# Substitutions in a minibinder against a DeoR family regulator

The target is a DeoR family transcriptional regulator from Bacillota, possibly a single domain of it.

Target sequence: MTGFPVSSTAKVMYCRMLDAMLSKGQEDENGILFVCFPVTAIAAVLSRSSMTVKRSLNELETAGLIMRVRQGVGEPNRTYVLIPGKEDAALA

Starting binder sequence: SRRARQIRELRNLARALAAHEQGEFDPNDPIGRSALRLAFELAGLDVDRTPASDEQTFNIFFGALLEMGRELN

Modelled complex:
């Protein structure tokens, strides 16, 4: 998964989301950090359109670098910023 | 605490990498230089003796970010 190329925007977005999660992230019921980072806030941080942000989020999720969990109606999505292990380490 | 220090170092790497990709990395900023040196050290390299392209530097930063992140888990 980590071998897929990601755009320059997606790389920057990943780093900004990771920093946000580490500084103000919340822990879920299993102690796993996540952040609620709305598309509009990400677009403002990156100075990019919401369309570009949505595309980059999909790119990161496909690459296994984030996982988004939809919460109930009226609640923000949780975004888990993932640290991919070596695929080989996990399979060995 | 050790965890707080590790989190701070990981955040410094993430910010330095983002700045690098946006063309905003300042090699004279002490925090940025420290992050760059740490990244090269984790790759087994001496930042003062290792010329690196922008692509190579990104790969070194990203590798360091992943390694530091795994240590938190």
């Amino acid at each position: 998964m980590t071998g897929f190329p990601v755009s320059s925007t997606a790389k920057v977005m990943y780093c900004r989301m990771l920093d946000a999660m580490l500084s103000k992230g919340q822990e879920d019921e299993n102690g796993i950090l996540f952040v609620c980072f709305p598309v509009t806030a990400i677009a403002a941080v990156l100075s990019r359109s919401s369309m570009t942000v949505k595309r980059s989020l999909n790119e990161l999720e496909t690459a296994g670098l984030i996982m988004r969990v939809r919460q109930g109606v009226g609640e923000p999505n949780r975004t888990y910023v993932l640290i991919p292990g070596k695929e080989d380490a996990a399979l060995a | 605490s050790r965890r707080a220090r590790q989190i701070r170092e990981l955040r410094n790497l993430a910010r330095a990498l983002a700045a690098h990709e946006q063309g905003e990395f300042d090699p004279n900023d002490p925090i940025g230089r420290s992050a760059l040196r740490l990244a090269f050290e984790l790759a087994g390299l001496d930042v003062d003796r290792t010329p690196a392209s922008d692509e190579q530097t990104f790969n070194i930063f990203f590798g360091a970010l992943l390694e530091m992140g795994r240590e938190l888990n």

All structures and effects on binding described here are computed predictions, not measurements.

## The binder's C-terminal end and the middle of helix 1

Trial 1 makes N73Q in the starting design, which is the first reference. Binder N73 ends the chain in a loop and has no lasting contact with the target. In a word, the prediction is: better. Q73 has no lasting contact either, so the contacts do not explain the gain. N73Q is carried forward into the reference, the best design so far.

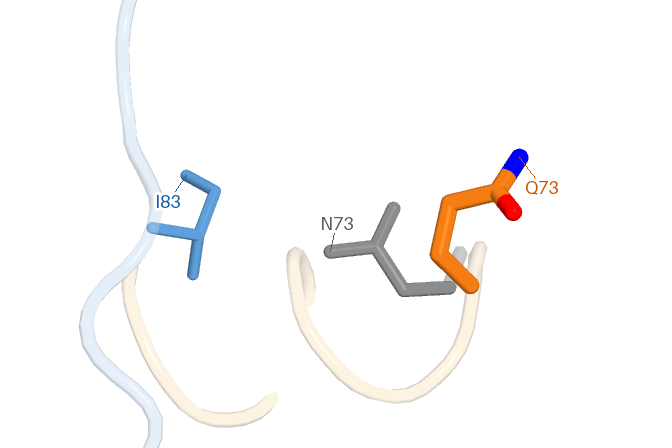
N73Q near target I83, with the old side chain in gray, the new one in orange and the target in blue. Here and below, any dashes link polar atoms that lie close in one sampled model; the discussion ignores those that don't recur across predictions.

Trial 2 makes A18V in helix 1, where the alanine rests against target R16. The substitution seems to hurt predicted binding. V18 touches target V12, C15 and R16, while binder Q22 loses target V12 and binder L66 picks up target F4. The branched side chain probably crowds a spot where the helices lie close together. A18 stays.

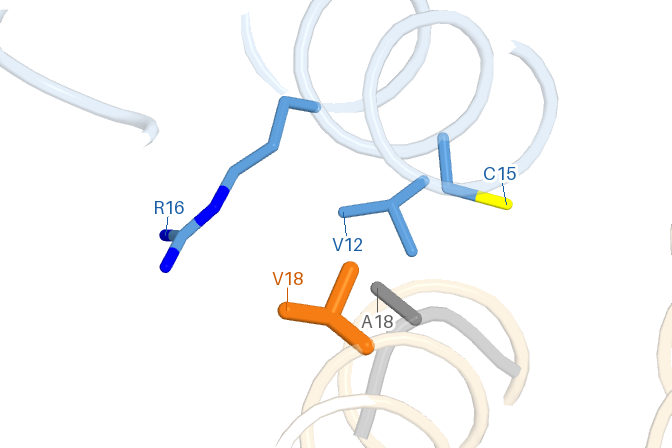
A18V with target V12, C15 and R16.

Trial 3 makes E71R in helix 3, at a glutamate that does not consistently reach the target. Relative to the reference, the predicted interaction is neither stronger nor weaker. R71 also finds no partner, which may be why reversing the charge matters so little. The substitution is not kept.

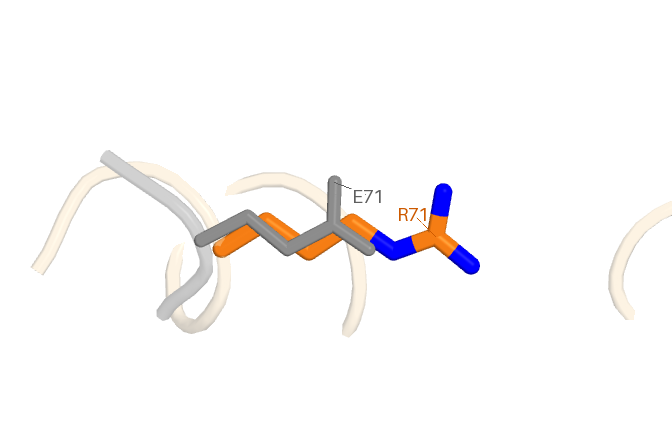
E71R, with no target residue near enough to be drawn.

Trial 4 makes A18F, again replacing the alanine beside target R16. Once it is introduced, the design is predicted to be a far weaker binder. It cannot be placed reliably on the target, so there are no new contacts to read. Together with A18V, this suggests a size limit: valine is costly, and an aromatic ring much more so. The reference is unchanged.

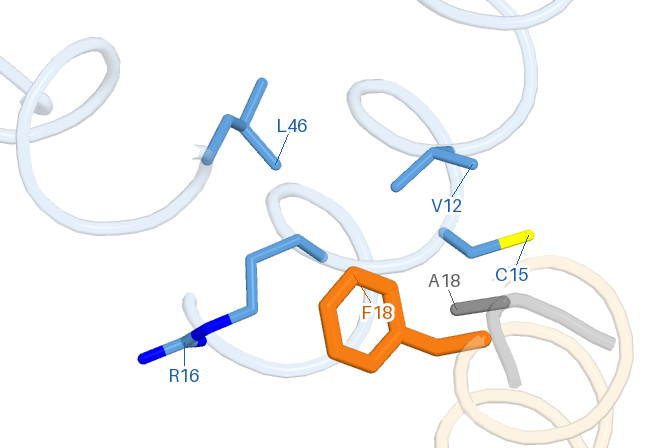
A18F with target V12, C15, R16 and L46.

## Helices 2 and 3

Trial 5 combines S34E and L36K in helix 2 with E55D in helix 3. None of the old residues holds a contact with the target. The combination seems to help in the prediction. The new residues also stay off the target, leaving the gain unexplained by contacts. A more polar surface might suit the binder's own fold, but no single substitution can be credited. All three enter the reference.

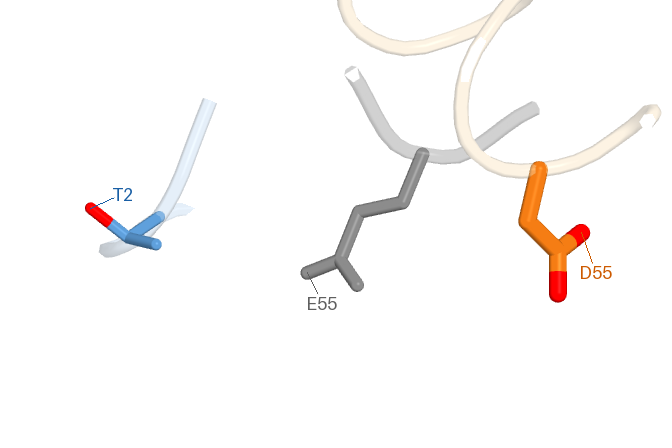
E55D with target T2.

Trial 6 makes L66F in helix 3, where the leucine lies against target F4 and P84. Summed up in a word, the predicted result is worse. F66 keeps those partners and adds target Y14 and I83. The rigid ring probably fits this hydrophobic patch less well than leucine, even though it reaches more of it. L66 stays.

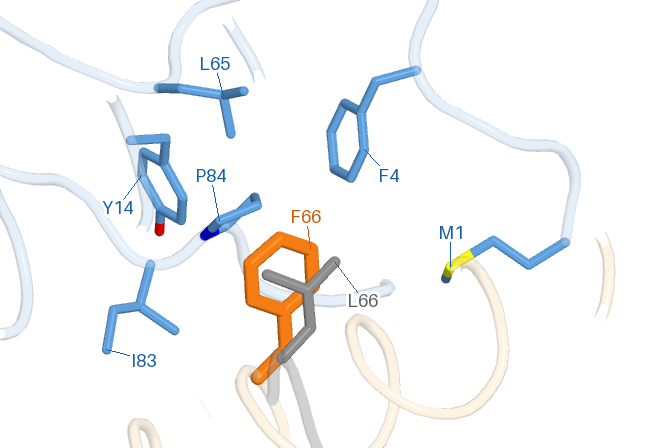
L66F with target residues including F4, Y14, I83 and P84.

## The helix 1 and helix 3 face

Trial 7 makes L17E in helix 1, at a leucine that touches target C15. This seems to hurt predicted binding badly. E17 still touches C15, so the likely problem is chemistry. A carboxylate pressed against a largely nonpolar cysteine gives up water without gaining a countercharge. The reference keeps L17.

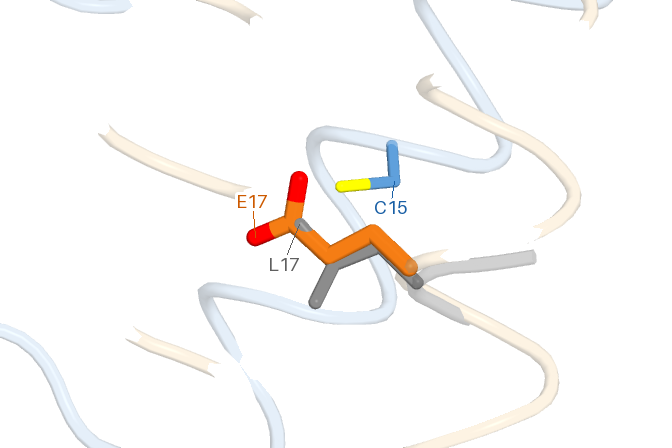
L17E with target C15.

Trial 8 combines R11N, A18F and N59V. Binder R11 forms a salt bridge with target D19 and leans on target L22 and S23, binder A18 meets target R16, and binder N59 only grazes target M1. Compared with the reference, the modelled interaction is far weaker. No dependable bound arrangement emerges. A18F has this effect alone in trial 4 and could be sufficient here, so the other two substitutions cannot be judged. None is kept.

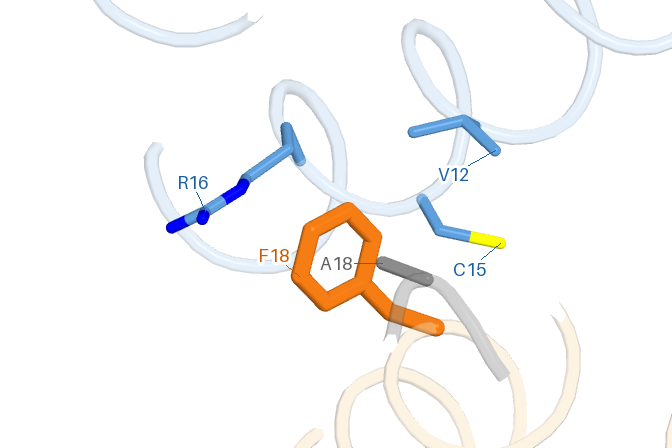
A18F in the combined variant, with target V12, C15 and R16.

Trial 9 makes F58D in helix 3, where the ring lies against target K11. With aspartate in place, the design is expected to bind about as tightly as before. D58 only brushes K11. Elsewhere, binder I7 gains target L22, binder L10 gains target L18, and binder A18 loses target R16. The new hydrophobic contacts, or a loose attraction to the lysine, may offset the missing ring. The reference keeps F58.

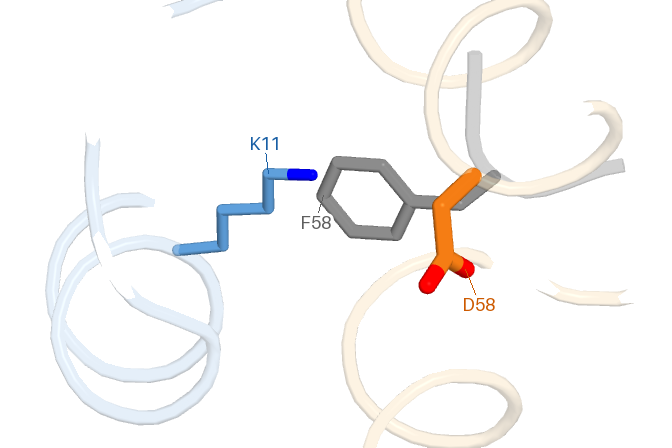
F58D with target K11.

Trial 10 makes L66H, replacing the leucine that meets target F4 and P84. The change seems to hurt greatly in the prediction. H66 touches target P84 and G85 but not F4. Binder R70 loses its hydrogen bond to the P84 backbone and binder A18 loses target R16, although binder F58 and F62 gain target F4 and P84, respectively. Read alongside L66F, this suggests that rings fit poorly here and that a polar ring is worse still. L66 stays.

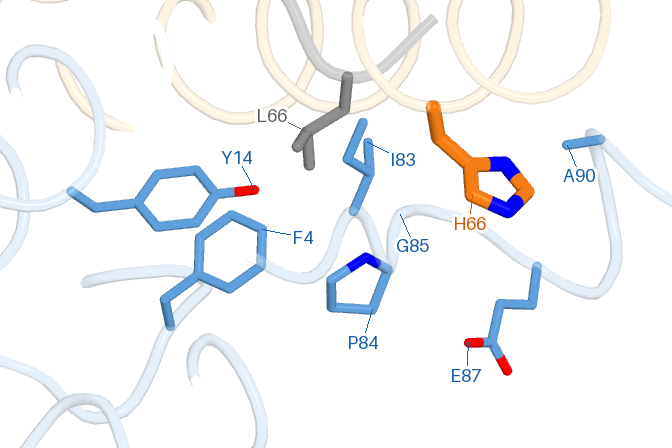
L66H with target residues including F4, Y14, I83, P84 and G85.

Trial 11 makes R11K in helix 1, at the arginine that pairs with target D19 and rests on target L22 and S23. The prediction, in short, is far worse. K11 still touches L22 and S23, but the salt bridge is gone. Binder E21 also loses target S8, while binder N59 gains a hydrogen bond to the backbone of target T2. Positive charge alone appears insufficient, and D19 probably calls for arginine's longer reach and broad guanidinium group. R11 stays.

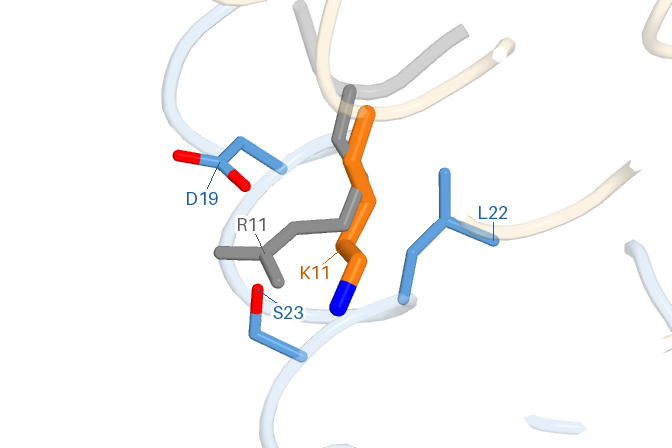
R11K with target D19, L22 and S23.

Trial 12 makes F58Q, returning to the ring beside target K11. This seems to hurt computed binding. Q58 stays against K11 and forms hydrogen bonds to it and to target S8. Binder L10 gains target L18 and binder F62 gains target K11, but binder E21 loses target S8. The new hydrogen bonds may not repay the cost of shedding water. Since aspartate is tolerated here, losing the ring cannot be the whole explanation. The substitution is dropped.

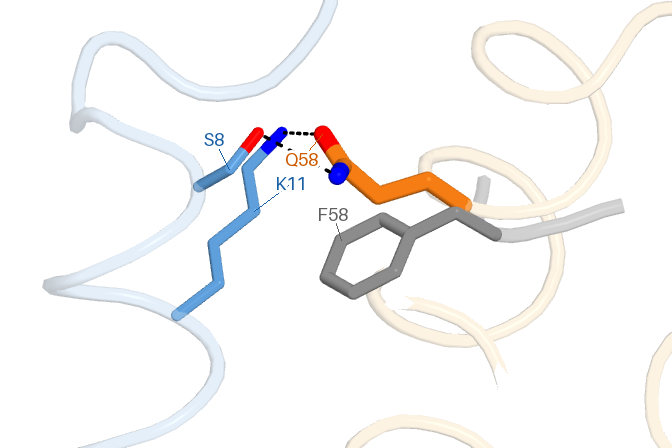
F58Q with target S8 and K11.

## The C-terminal half of helix 3 and its neighbours

Trial 13 makes L65V, at a leucine that sits against target L18. Relative to the reference, the predicted interaction is far stronger. The binder shifts on the target, and V65 now meets target C15. On helix 1, I7 gains target S23, L10 trades target L22 for target L18 and D19, and R11 stops resting on target L22 and S23 but keeps its salt bridge. The shorter side chain plausibly lets both helices settle into a better fit. L65V joins the reference.

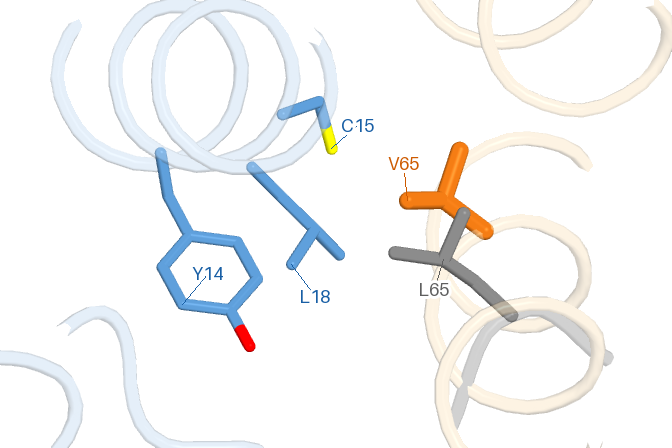
L65V with target Y14, C15 and L18.

Trial 14 makes R70K. The arginine donates a hydrogen bond to the backbone of target P84 and lies along target G85 and K86. Once lysine is introduced, the design becomes a weaker binder in the prediction. K70 touches target I83 instead. Binder N59 gains target M1, and binder F62 gains target T2 and F4, but these apparently do not make up for the lost backbone bond. R70 stays.

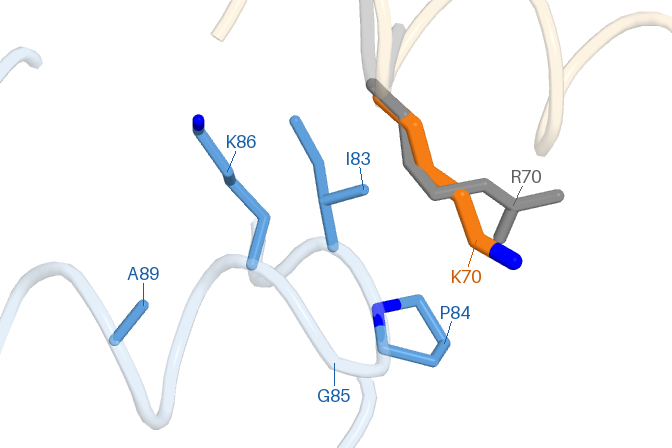
R70K with target I83, P84, G85, K86 and A89.

Trial 15 combines R11T, V65F and Q73S. In the reference, binder R11 pairs with target D19 and hydrogen bonds to target S23, binder V65 touches target C15, and binder Q73 now rests on target I83. Together the changes seem to hurt predicted binding severely. The variant has no trustworthy placement on the target. Threonine cannot form the salt bridge, and phenylalanine may overfill the space that suits valine, but their effects cannot be separated. All three are discarded.

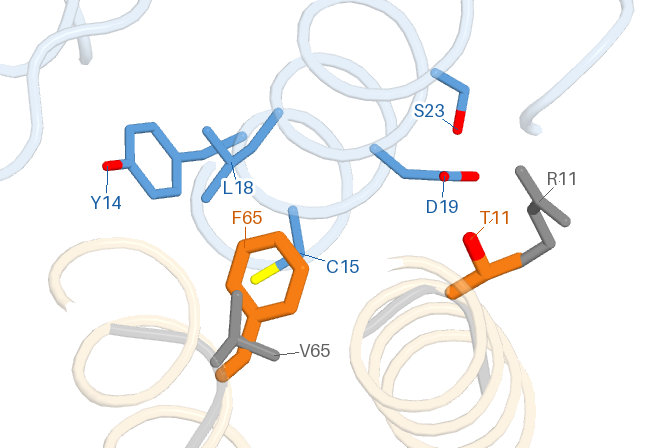
R11T and V65F, laid onto the reference pose, with target Y14, C15, L18, D19 and S23.

Trial 16 makes F62D in helix 3, where the ring spans target K11, Y14 and C15. Put briefly, the computed outcome is far worse. The bound position is too uncertain to assign contacts. The likely cause is that a small charged group replaces a large hydrophobic one at the centre of the interface. F62 stays.

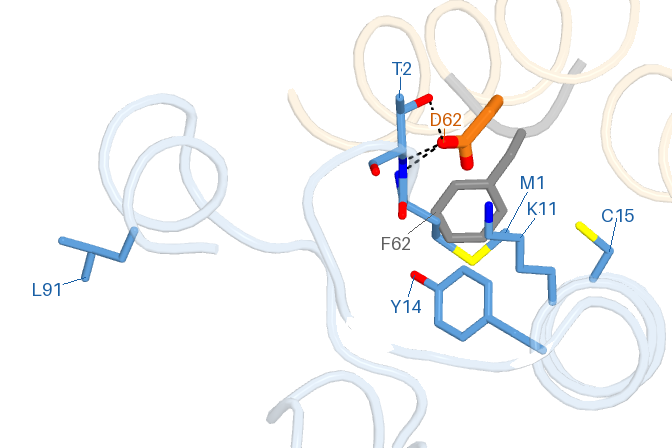
F62D with target residues including K11, Y14 and C15.

Trial 17 combines R15T, V65R and R70K. Binder R15 sits near the similarly charged target R16, binder V65 touches target C15, and binder R70 holds the target loop from P84 to K86. The set seems to hurt predicted binding greatly, and it yields no reliable complex. Any relief of repulsion at position 15 is probably outweighed by a long, charged side chain at 65 and by R70K, which is unfavorable alone. The trial does not apportion the loss, and the reference stands.

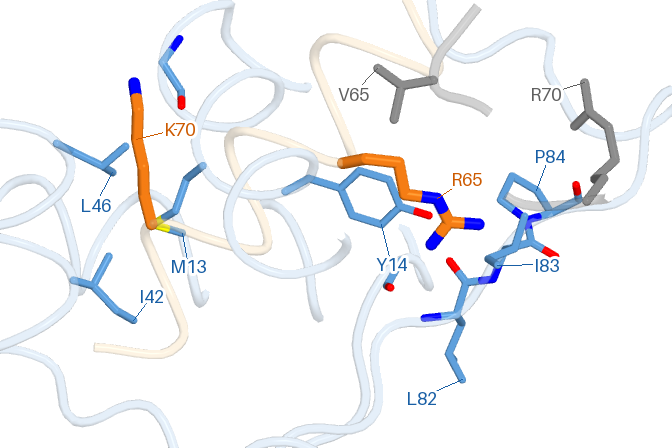
R70K and V65R, laid onto the reference pose, with target residues including M13, Y14, I83 and P84.

## The whole interface

The best design overall is the one from trial 13, carrying S34E, L36K, E55D, L65V and N73Q. It ranks far above the start, and its interface is predicted with confidence.

Final binder sequence: SRRARQIRELRNLARALAAHEQGEFDPNDPIGREAKRLAFELAGLDVDRTPASDDQTFNIFFGAVLEMGRELQ

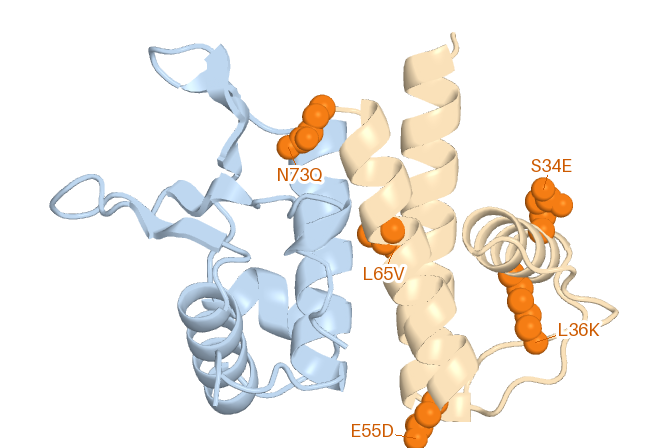
The final complex, with the target in pale blue, the binder in pale orange and the side chains that differ from the start as orange spheres.

The predictions favor a binder that lays helices 1 and 3 along the target's helical stretch from S8 to S23, with a nonpolar centre around target C15. Binder A14, L17, F62 and V65 form that centre. Valine is much preferred to leucine at 65, and acidic side chains at 17 or 62 are strongly disfavored. Nearby, position 18 does best as a small alanine. Position 66, against target Y14 and P84, does better as leucine than as either ring tried.

Around the centre, the predictions favor arginine at 11 for target D19 and S23, and arginine at 70 for the backbone of target P84. Lysine is a poor replacement at both. Position 58 accepts phenylalanine or aspartate, but does less well with glutamine. Binder I7 and L10 add hydrophobic contact, while binder E21 forms a salt bridge with target R48 and binder Q22 hydrogen bonds to the backbone of target L46, though no trial tests these positions.

The changes to avoid, by these predictions, are added bulk where the helices meet closely, charge in the nonpolar centre, and loss of the arginine at 11 or 70. A side chain that touches more of the target does not necessarily make a better design.